# Mutating a minibinder against a Pristionchus BRCT protein

A loop proline stands out at this site, with aromatic and aliphatic side chains of the starting binder gathered around it. It belongs to the target, a BRCT domain-containing protein from Pristionchus (possibly just one domain of it), and its partner is a 76-residue helical minibinder. All structures and binding outcomes here are computed predictions, with no experimental measurement behind them.

Target sequence: MRITVGLSCPDTVVTALRSFGHRSVHPISPTTELLIATSVQDRAYRSAISLGIPVILPEGLVQNITEDTINAHRLPIFAGLRVATSGFHAAERDRIERFVRENGGTISSISSASHIVLDPVGVVSRPQKEQNILSPEWIRECEDLGWCANECNFLIKNKLKRRSARRRGQCESGDSV

Starting binder: DITEEELIAILQRELDELRKETEGMSPAEAIQKVADRFAVMLSQGNPSAKQQRINAKVKLQAWREWERYVARKAAQ

Predicted starting complex, target first:
């Protein structure tokens, strides 16, 4: 089987892949049949989604990979993400946090989050440049898709202005087109 | 969503640019360069199943064209 091992994985995954007699494909390409990754932030993740390539955890790497093996080990929607929420009523916050936890994500404080889901009335007082500040529609889109939706269309500006606040495009994948 | 014909035209233009950008690169570097370009292209969307099939078909054709180009260049 032609398998790409994402850079999110330890090098031992490549060794195991070869010992099972699979073919390693690097970098990810249209010839890749399966991506192995530990995080949806893996550089190869978006290429796999774009091409309809299944993405599994390293635990799913076996000699005879079947559809059942793939389904049992699919990379969770929020794998590798630290998610915070802000501005929600308790019921909606609890629903979002439960969905994130059930799908491989970690709930964190705002300061340590990779992703902040912000209610329209909420604010983030000291946002870091690396943090994705997202509308709640991002969560719903992930649920509808069954994979981690691209953040770019759900980015929101922080409403709390600071002295040196800057506006930026927030699609950070390199060249846009 | 974009059509198959639109994607073919985009990829052909990108391959023409990549031939210039990869002049003097090793075969491995040239393959990595195209993989990086393909990873960025259209990455901002959440593709439908139909769009995924179009992407897979057209990008595979472009990838095979690139491999043949790199192999020809390496044989010179």

That proline is target Pro30, contacted by binder Phe38, Lys59, Leu60 and Trp63. The binder's helix 2 also covers target Pro27, the loop after it reaches target Asn150, and helix 3 hydrogen bonds to the backbone of target Ile49 and Ser50. Mutations are always in the binder. Each variant is built on and compared with the current lead, meaning the best design so far.

## 1. Gln32 to Leu and Gln52 to Asn

Gln32, in helix 2, rests on target Pro27. Gln52, in helix 3, hydrogen bonds to the backbone of target Ile49 and lies against target Gly52. The change to Leu32 and Asn52 seems to hurt predicted binding badly, so the starting design stays.

The variant has no reliable placement on the target. Asparagine is one carbon shorter than glutamine and may fall short of the backbone, but the effects of the two mutations cannot be separated.

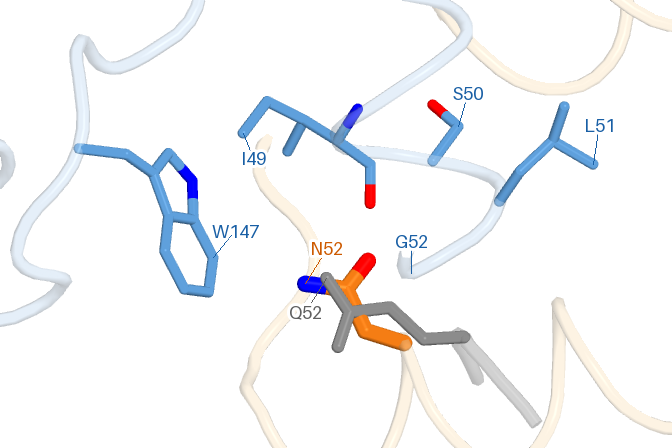
Gln52 to Asn, with the old side chain in gray, the new one in orange, and target Ile49, Ser50, Leu51, Gly52 and Trp147 in blue. Dashes in these pictures mark polar contacts in a single prediction; the text follows the consensus of the predictions, so the two can differ.

## 2. Gln52 to Arg

Here only Gln52 changes, the residue bonded to the backbone of target Ile49. With Gln52 to Arg, this binder is predicted to grip the target far worse, and the variant is dropped.

The modelled complex is too uncertain to read contacts from. A longer, charged side chain may be hard to accommodate in this particular binder sequence.

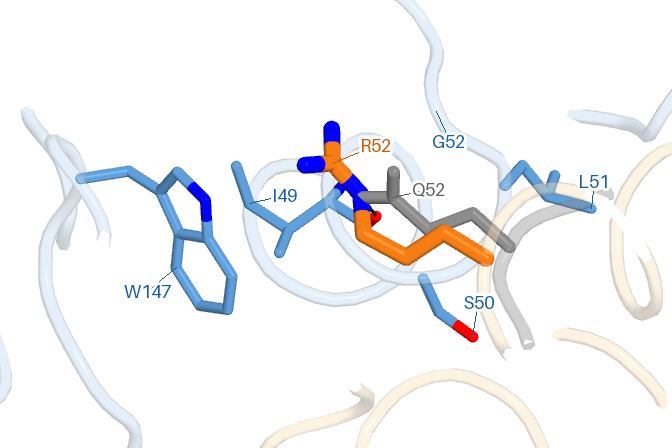
Gln52 to Arg beside target Ile49, Ser50, Gly52 and Trp147.

## 3. Pro47 to Ile and Lys59 to Asn

Pro47, in the loop between helices 2 and 3, touches target Ile49, while Lys59 in helix 3 lies across target Pro30 and Leu51. Once both mutations are made, the modelled interaction is strengthened, and this variant becomes the current lead.

Ile47 meets target Ser50, and Asn59 keeps the lysine's partners. The binder shifts, bringing its Leu42 against target Ser47 and Ser50, with a backbone hydrogen bond to the latter, while binder Asn46 leaves target Leu145. The new seating may explain the gain, though this variant alone cannot say which mutation is responsible.

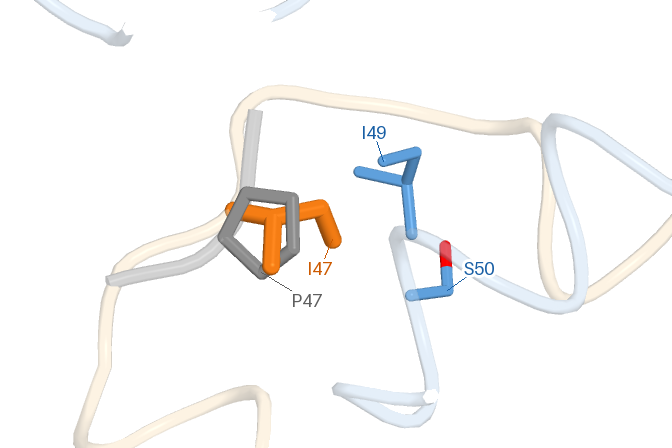
Pro47 to Ile near target Ile49 and Ser50.

## 4. Ile47 to Pro

Ile47, which sits against target Ser50, goes back to proline while Asn59 stays. The change seems to help predicted binding, and this becomes the current lead.

Pro47 returns to target Ile49, and binder Asn46 regains target Leu145. Proline restricts the backbone and may hold the loop in a useful shape. The design now differs from the start only by Lys59 to Asn, so that mutation earns the credit for the net gain.

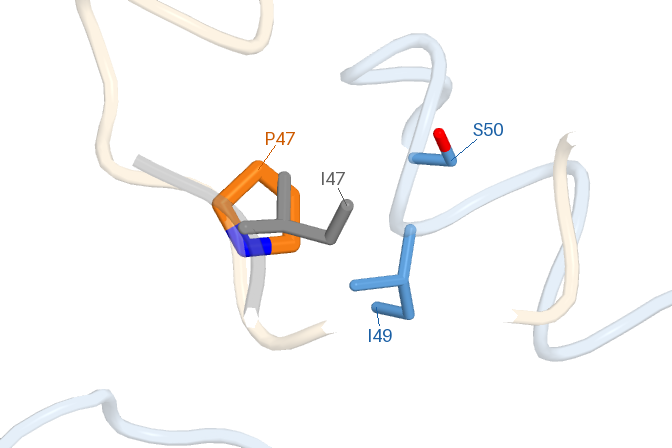
Ile47 to Pro near target Ile49 and Ser50.

## 5. Leu42 to Gly

Leu42, in helix 2, nestles against Ser47, Ser50 and Leu51 of a target helix. With Leu42 to Gly, the binder is expected to hold the target far less well, so leucine stays.

Gly42 only grazes target Arg46 and Ser50, and a regained contact between binder Gln32 and target Pro27 does not compensate. Removing the side chain probably leaves a gap in the interface, and glycine may also loosen the binder's helix.

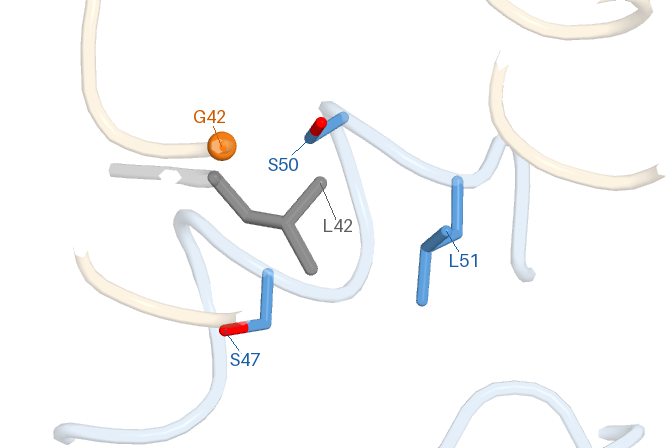
Leu42 to Gly facing target Ser47, Ser50 and Leu51.

## 6. Ala56 to Val

Ala56, in helix 3, just brushes target Leu51. Once it becomes valine, the computed interaction is severely undermined, and the current lead is unchanged.

Val56 does make fuller contact with target Leu51, which shows that added contact need not be a benefit. Its branched side chain may crowd a tight space, and valine also suits helices less well than alanine.

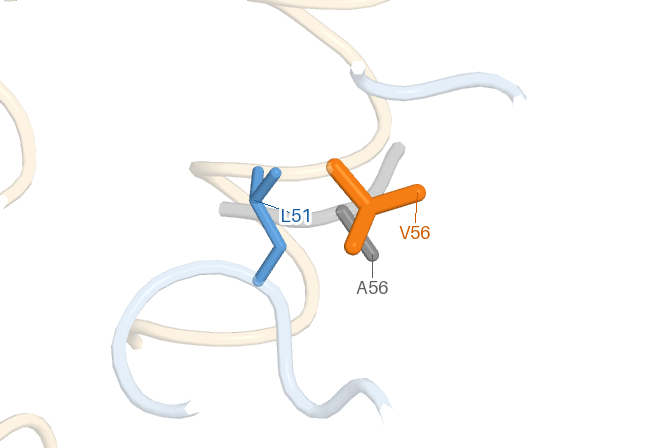
Ala56 to Val next to target Leu51.

## 7. Pro47 to Glu and Gln52 to Arg

Pro47 leans on target Ile49. Gln52 bonds to that residue's backbone and touches target Gly52 and Trp147. The change to Glu47 and Arg52 appears to do great harm to predicted binding, and the pair is discarded.

No dependable binding arrangement emerges. Losing the loop proline could be costly, and Arg52 alone did poorly in the starting design, so either or both may be responsible.

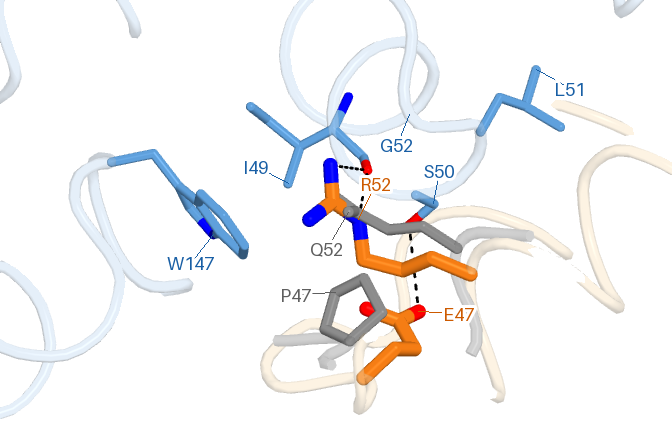
Gln52 to Arg and Pro47 to Glu, with target Ile49, Ser50, Gly52 and Trp147.

## 8. Gln32 to Met and Gln52 to Arg

In the current lead, Gln32 has no consistent target contact, while Gln52 still engages target Ile49, Gly52 and Trp147. With Met32 and Arg52, this binder is predicted to grip the target better, and both mutations are carried forward.

Met32 lies on target Pro27. Arg52 keeps the hydrogen bond to the backbone of target Ile49 and rests against target Ser50 and Trp147. Binder Pro47 moves from target Ile49 to Ser50, and binder Asn55 loses its bond to that serine's side chain.

Methionine suits a nonpolar proline ring, and arginine often pairs well with tryptophan. Since Arg52 was present in two poor variants, its value probably depends on the surrounding sequence. Met32 is never tested alone, so the credit stays with the pair.

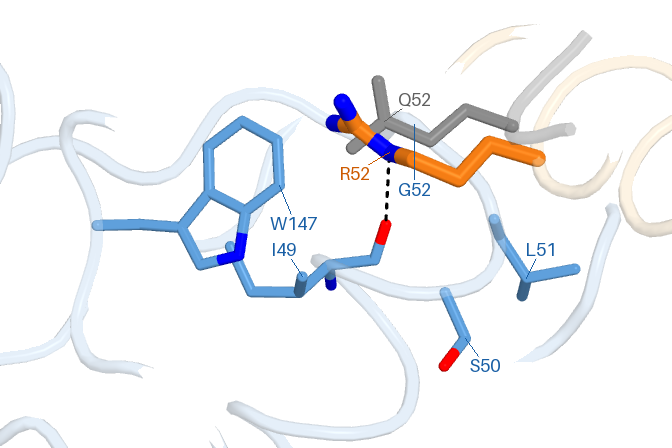
Gln52 to Arg among target Ile49, Ser50, Leu51, Gly52 and Trp147.

## 9. Ile10 to Leu

Ile10 lies in helix 1 and makes no lasting contact with the target. Once it is swapped for leucine, the modelled interaction is greatly weakened, so isoleucine stays.

Leu10 is also off the interface, yet binder Phe38 loses target Pro30, and binder Leu42 loses its packing against target Ser47 and Ser50. Position 10 may support helix 2 from within the fold, where even a change of branching could matter.

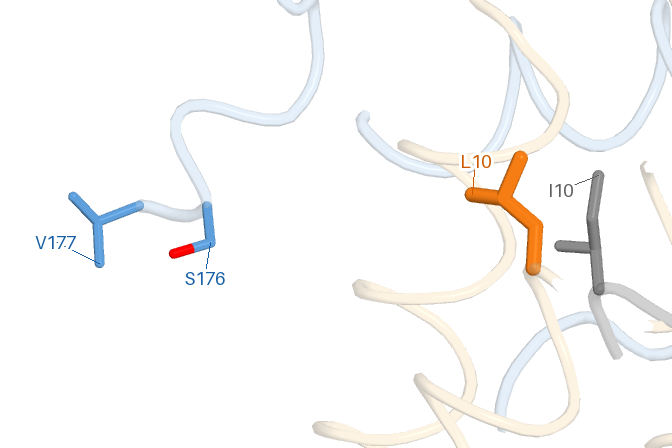
Ile10 to Leu, with target Ser176 and Val177.

## 10. Pro47 to Gln

The loop residue Pro47 now rests on target Ser50. The glutamine change seems to hurt a great deal in the prediction and is not kept.

The binder's position becomes uncertain, leaving no contacts to interpret. Proline has now outperformed both isoleucine and glutamine in direct comparisons, which suggests that its backbone constraint is what counts.

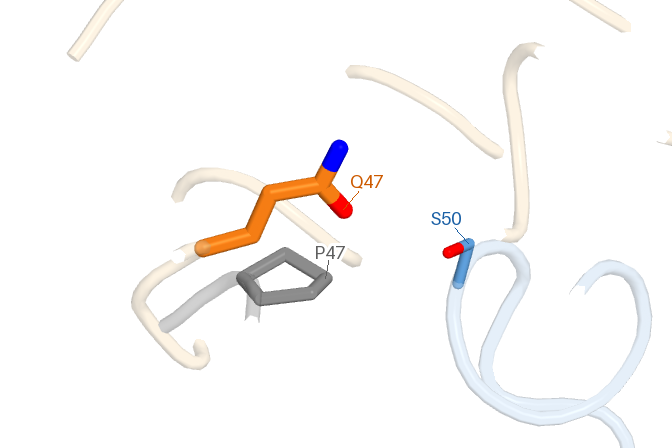
Pro47 to Gln near target Ser50, overlaid on the earlier design's pose.

## 11. Arg52 to Phe

Arg52 hydrogen bonds to the backbone of target Ile49 and contacts target Ser50 and Trp147. With Arg52 to Phe, the predicted grip is far worse, and arginine remains.

This variant cannot be placed with confidence. Phenylalanine might look like a good partner for tryptophan, but its side chain cannot donate the hydrogen bond that glutamine and arginine supply in the leads, which is a plausible cause.

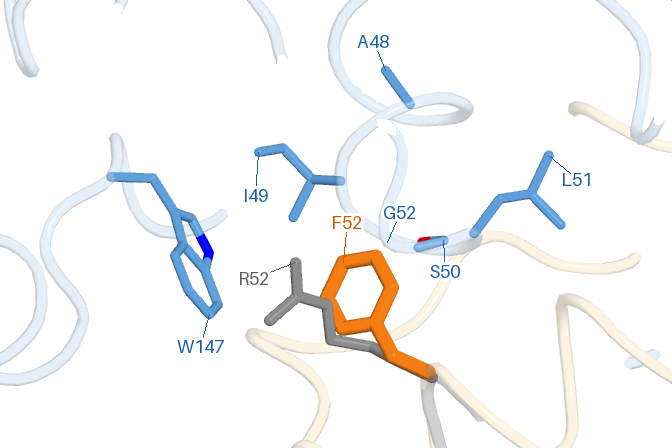
Arg52 to Phe overlaid on the earlier design's pose, with target Ile49, Ser50, Gly52 and Trp147.

## 12. Ile2 to Phe

Ile2, in the loop at the binder's N terminus, has no regular partner on the target. Once it becomes phenylalanine, the computed interaction is about the same as in the current lead, which is retained.

Phe2 finds no steady partner either, so the extra bulk probably has little to act on.

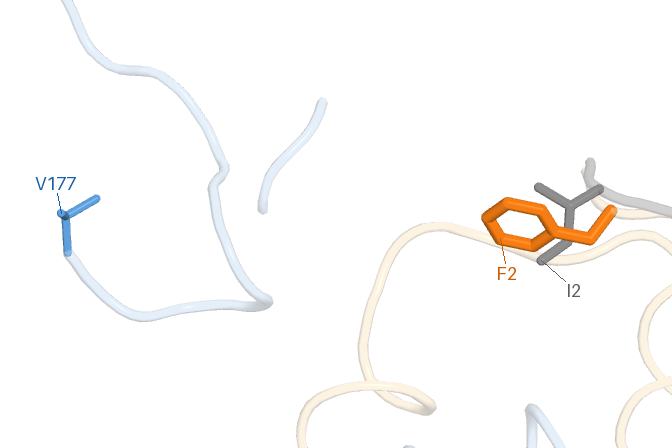
Ile2 to Phe, with target Val177.

## 13. Ala39 to Glu

Ala39, in helix 2, lightly touches target Ser47. The glutamate change seems to damage predicted binding heavily and is rejected.

Glu39 reaches target Arg43, an attractive charge pairing on paper, but binder Phe38 comes off target Pro30. The larger side chain may disturb how helix 2 sits.

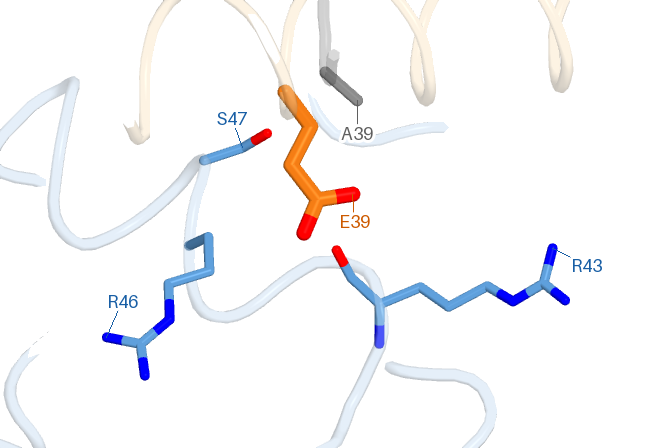
Ala39 to Glu near target Arg43, Arg46 and Ser47.

## 14. Ser43 to Phe and Arg64 to Gln

Ser43, at the end of helix 2, contacts target Arg46 and hydrogen bonds through its backbone to target Asn150. Arg64, in helix 3, only skims target Thr31. With Phe43 and Gln64, the binder is expected to hold on far more weakly, and neither is kept.

There is no trustworthy bound structure to inspect. A phenyl ring may be too large for the serine's place, but a contribution from Gln64 cannot be excluded.

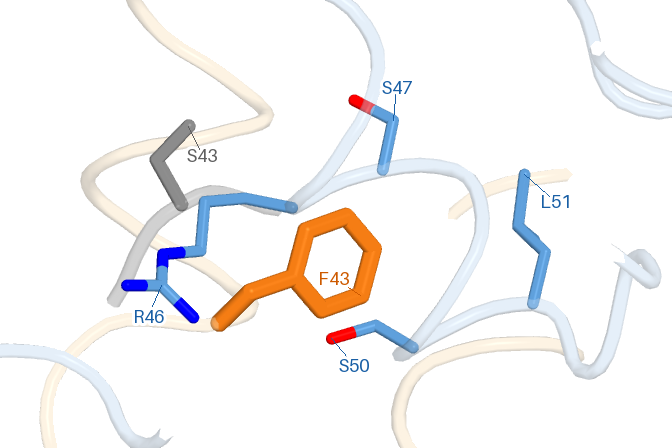
Ser43 to Phe beside target Arg46, Ser47, Ser50 and Leu51.

## 15. Ser43 to Glu

This time Ser43, the partner of target Arg46 and Asn150, changes alone. Once glutamate is in place, the predicted interaction is sharply undermined, so serine stays.

Glu43 makes only glancing contact with target Arg46, and the backbone bond to target Asn150 is gone. A small residue probably allows a close approach that an opposite charge near the arginine cannot replace.

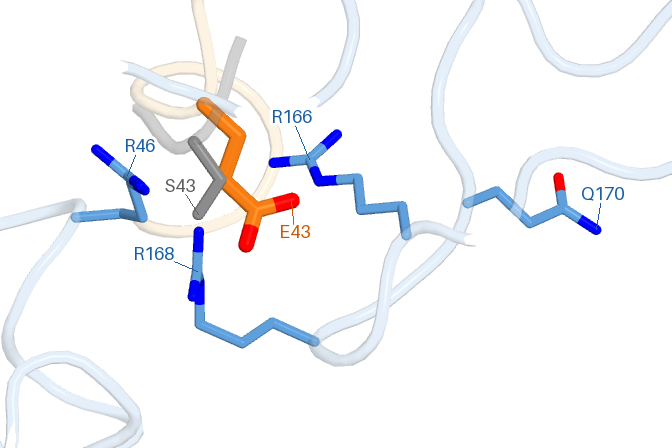
Ser43 to Glu, with target Arg46, Arg166, Arg168 and Gln170.

## 16. Ala39 to Gly

Ala39, in marginal contact with target Ser47, now loses its methyl group. The change seems to hurt modelled binding severely, and alanine is retained.

Gly39 still brushes target Ser47, and binder Asn55 even regains a hydrogen bond to target Ser50, so the contacts do not explain the result. Taken with Glu39, it suggests that this position needs a residue that is both small and helix-stabilizing.

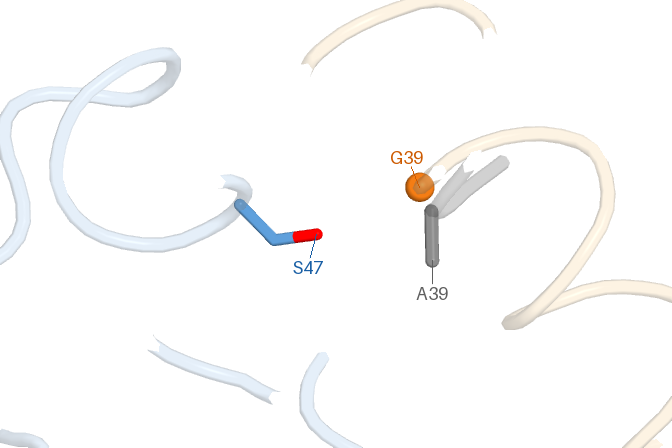
Ala39 to Gly next to target Ser47.

## 17. Ile10 to Leu and Pro47 to Glu

Ile10 sits off the interface in helix 1, and Pro47 touches target Ser50. With Leu10 and Glu47, this binder is predicted to grip the target far worse, leaving the current lead in place.

The complex has no well-defined arrangement. Leu10 was already harmful alone, so this says little about Glu47, although it fits the preference for proline.

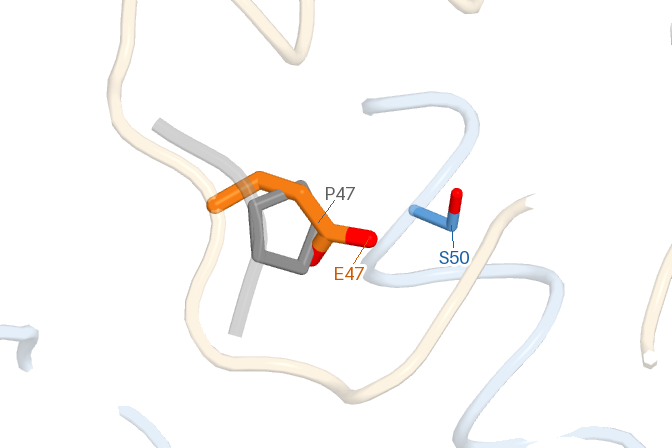
Pro47 to Glu beside target Ser50.

## 18. Asn59 to Tyr

Asn59, in helix 3, contacts target Pro30 and Leu51. Once it becomes tyrosine, the modelled interaction is strengthened, and the variant takes over as the current lead.

Tyr59 has the same partners, so the gain may lie in how well its ring covers these nonpolar residues. The progression from lysine to asparagine to tyrosine would fit a spot that disfavors positive charge and rewards a broad, flat surface.

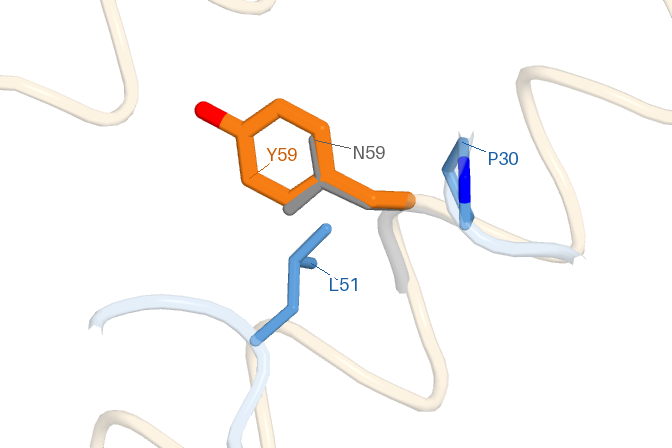
Asn59 to Tyr against target Pro30 and Leu51.

## The best design

Variant 18 is the best overall: DITEEELIAILQRELDELRKETEGMSPAEAIMKVADRFAVMLSQGNPSAKQRRINAKVYLQAWREWERYVARKAAQ

It differs from the start by Gln32 to Met, Gln52 to Arg and Lys59 to Tyr. Its predicted binding is far better than that of the starting design, and its interface is modelled with confidence.

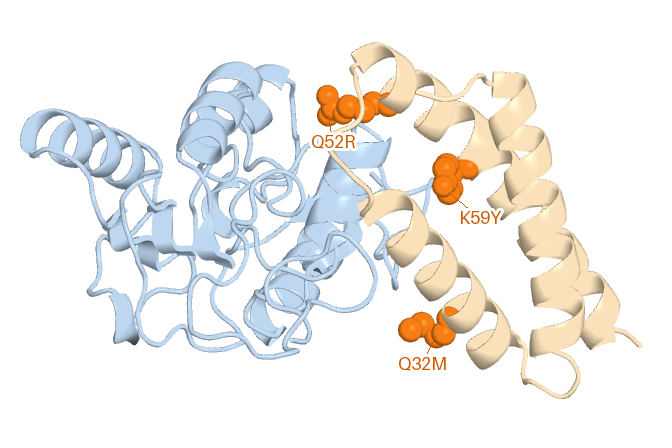
The whole final complex, with the target in pale blue, the binder in pale orange, and side chains that differ from the start as orange spheres.

## What this target wants from a binder

The predictions favor nonpolar and aromatic cover for the target's loop prolines. Binder Met32 and Ala35 lie on target Pro27, while binder Phe38, Tyr59, Leu60 and Trp63 surround target Pro30. Of these positions, only 59 is varied in isolation, and tyrosine does best there.

Along the target helix, the predictions favor leucine at binder position 42 and a long hydrogen bond donor at 52 to reach the backbone of target Ile49. Glutamine serves, while arginine succeeds here only in designs that also carry Met32 and Pro47 and lack Lys59. Binder Asn55 bonds to the backbone of target Ser50. Binder Ser43, Gly45 and Asn46 hydrogen bond to target Asn150, with a small serine preferred at 43 and proline at nearby 47.

The predictions disfavor glycine at binder positions 39 and 42, asparagine or phenylalanine at 52 (the former tried only in a pair), and glutamate at 39 or 43, despite the target arginines nearby. They also favor keeping binder Ala39, Ala56 and Ile10, which have little or no target contact but prove sensitive to every substitution tried.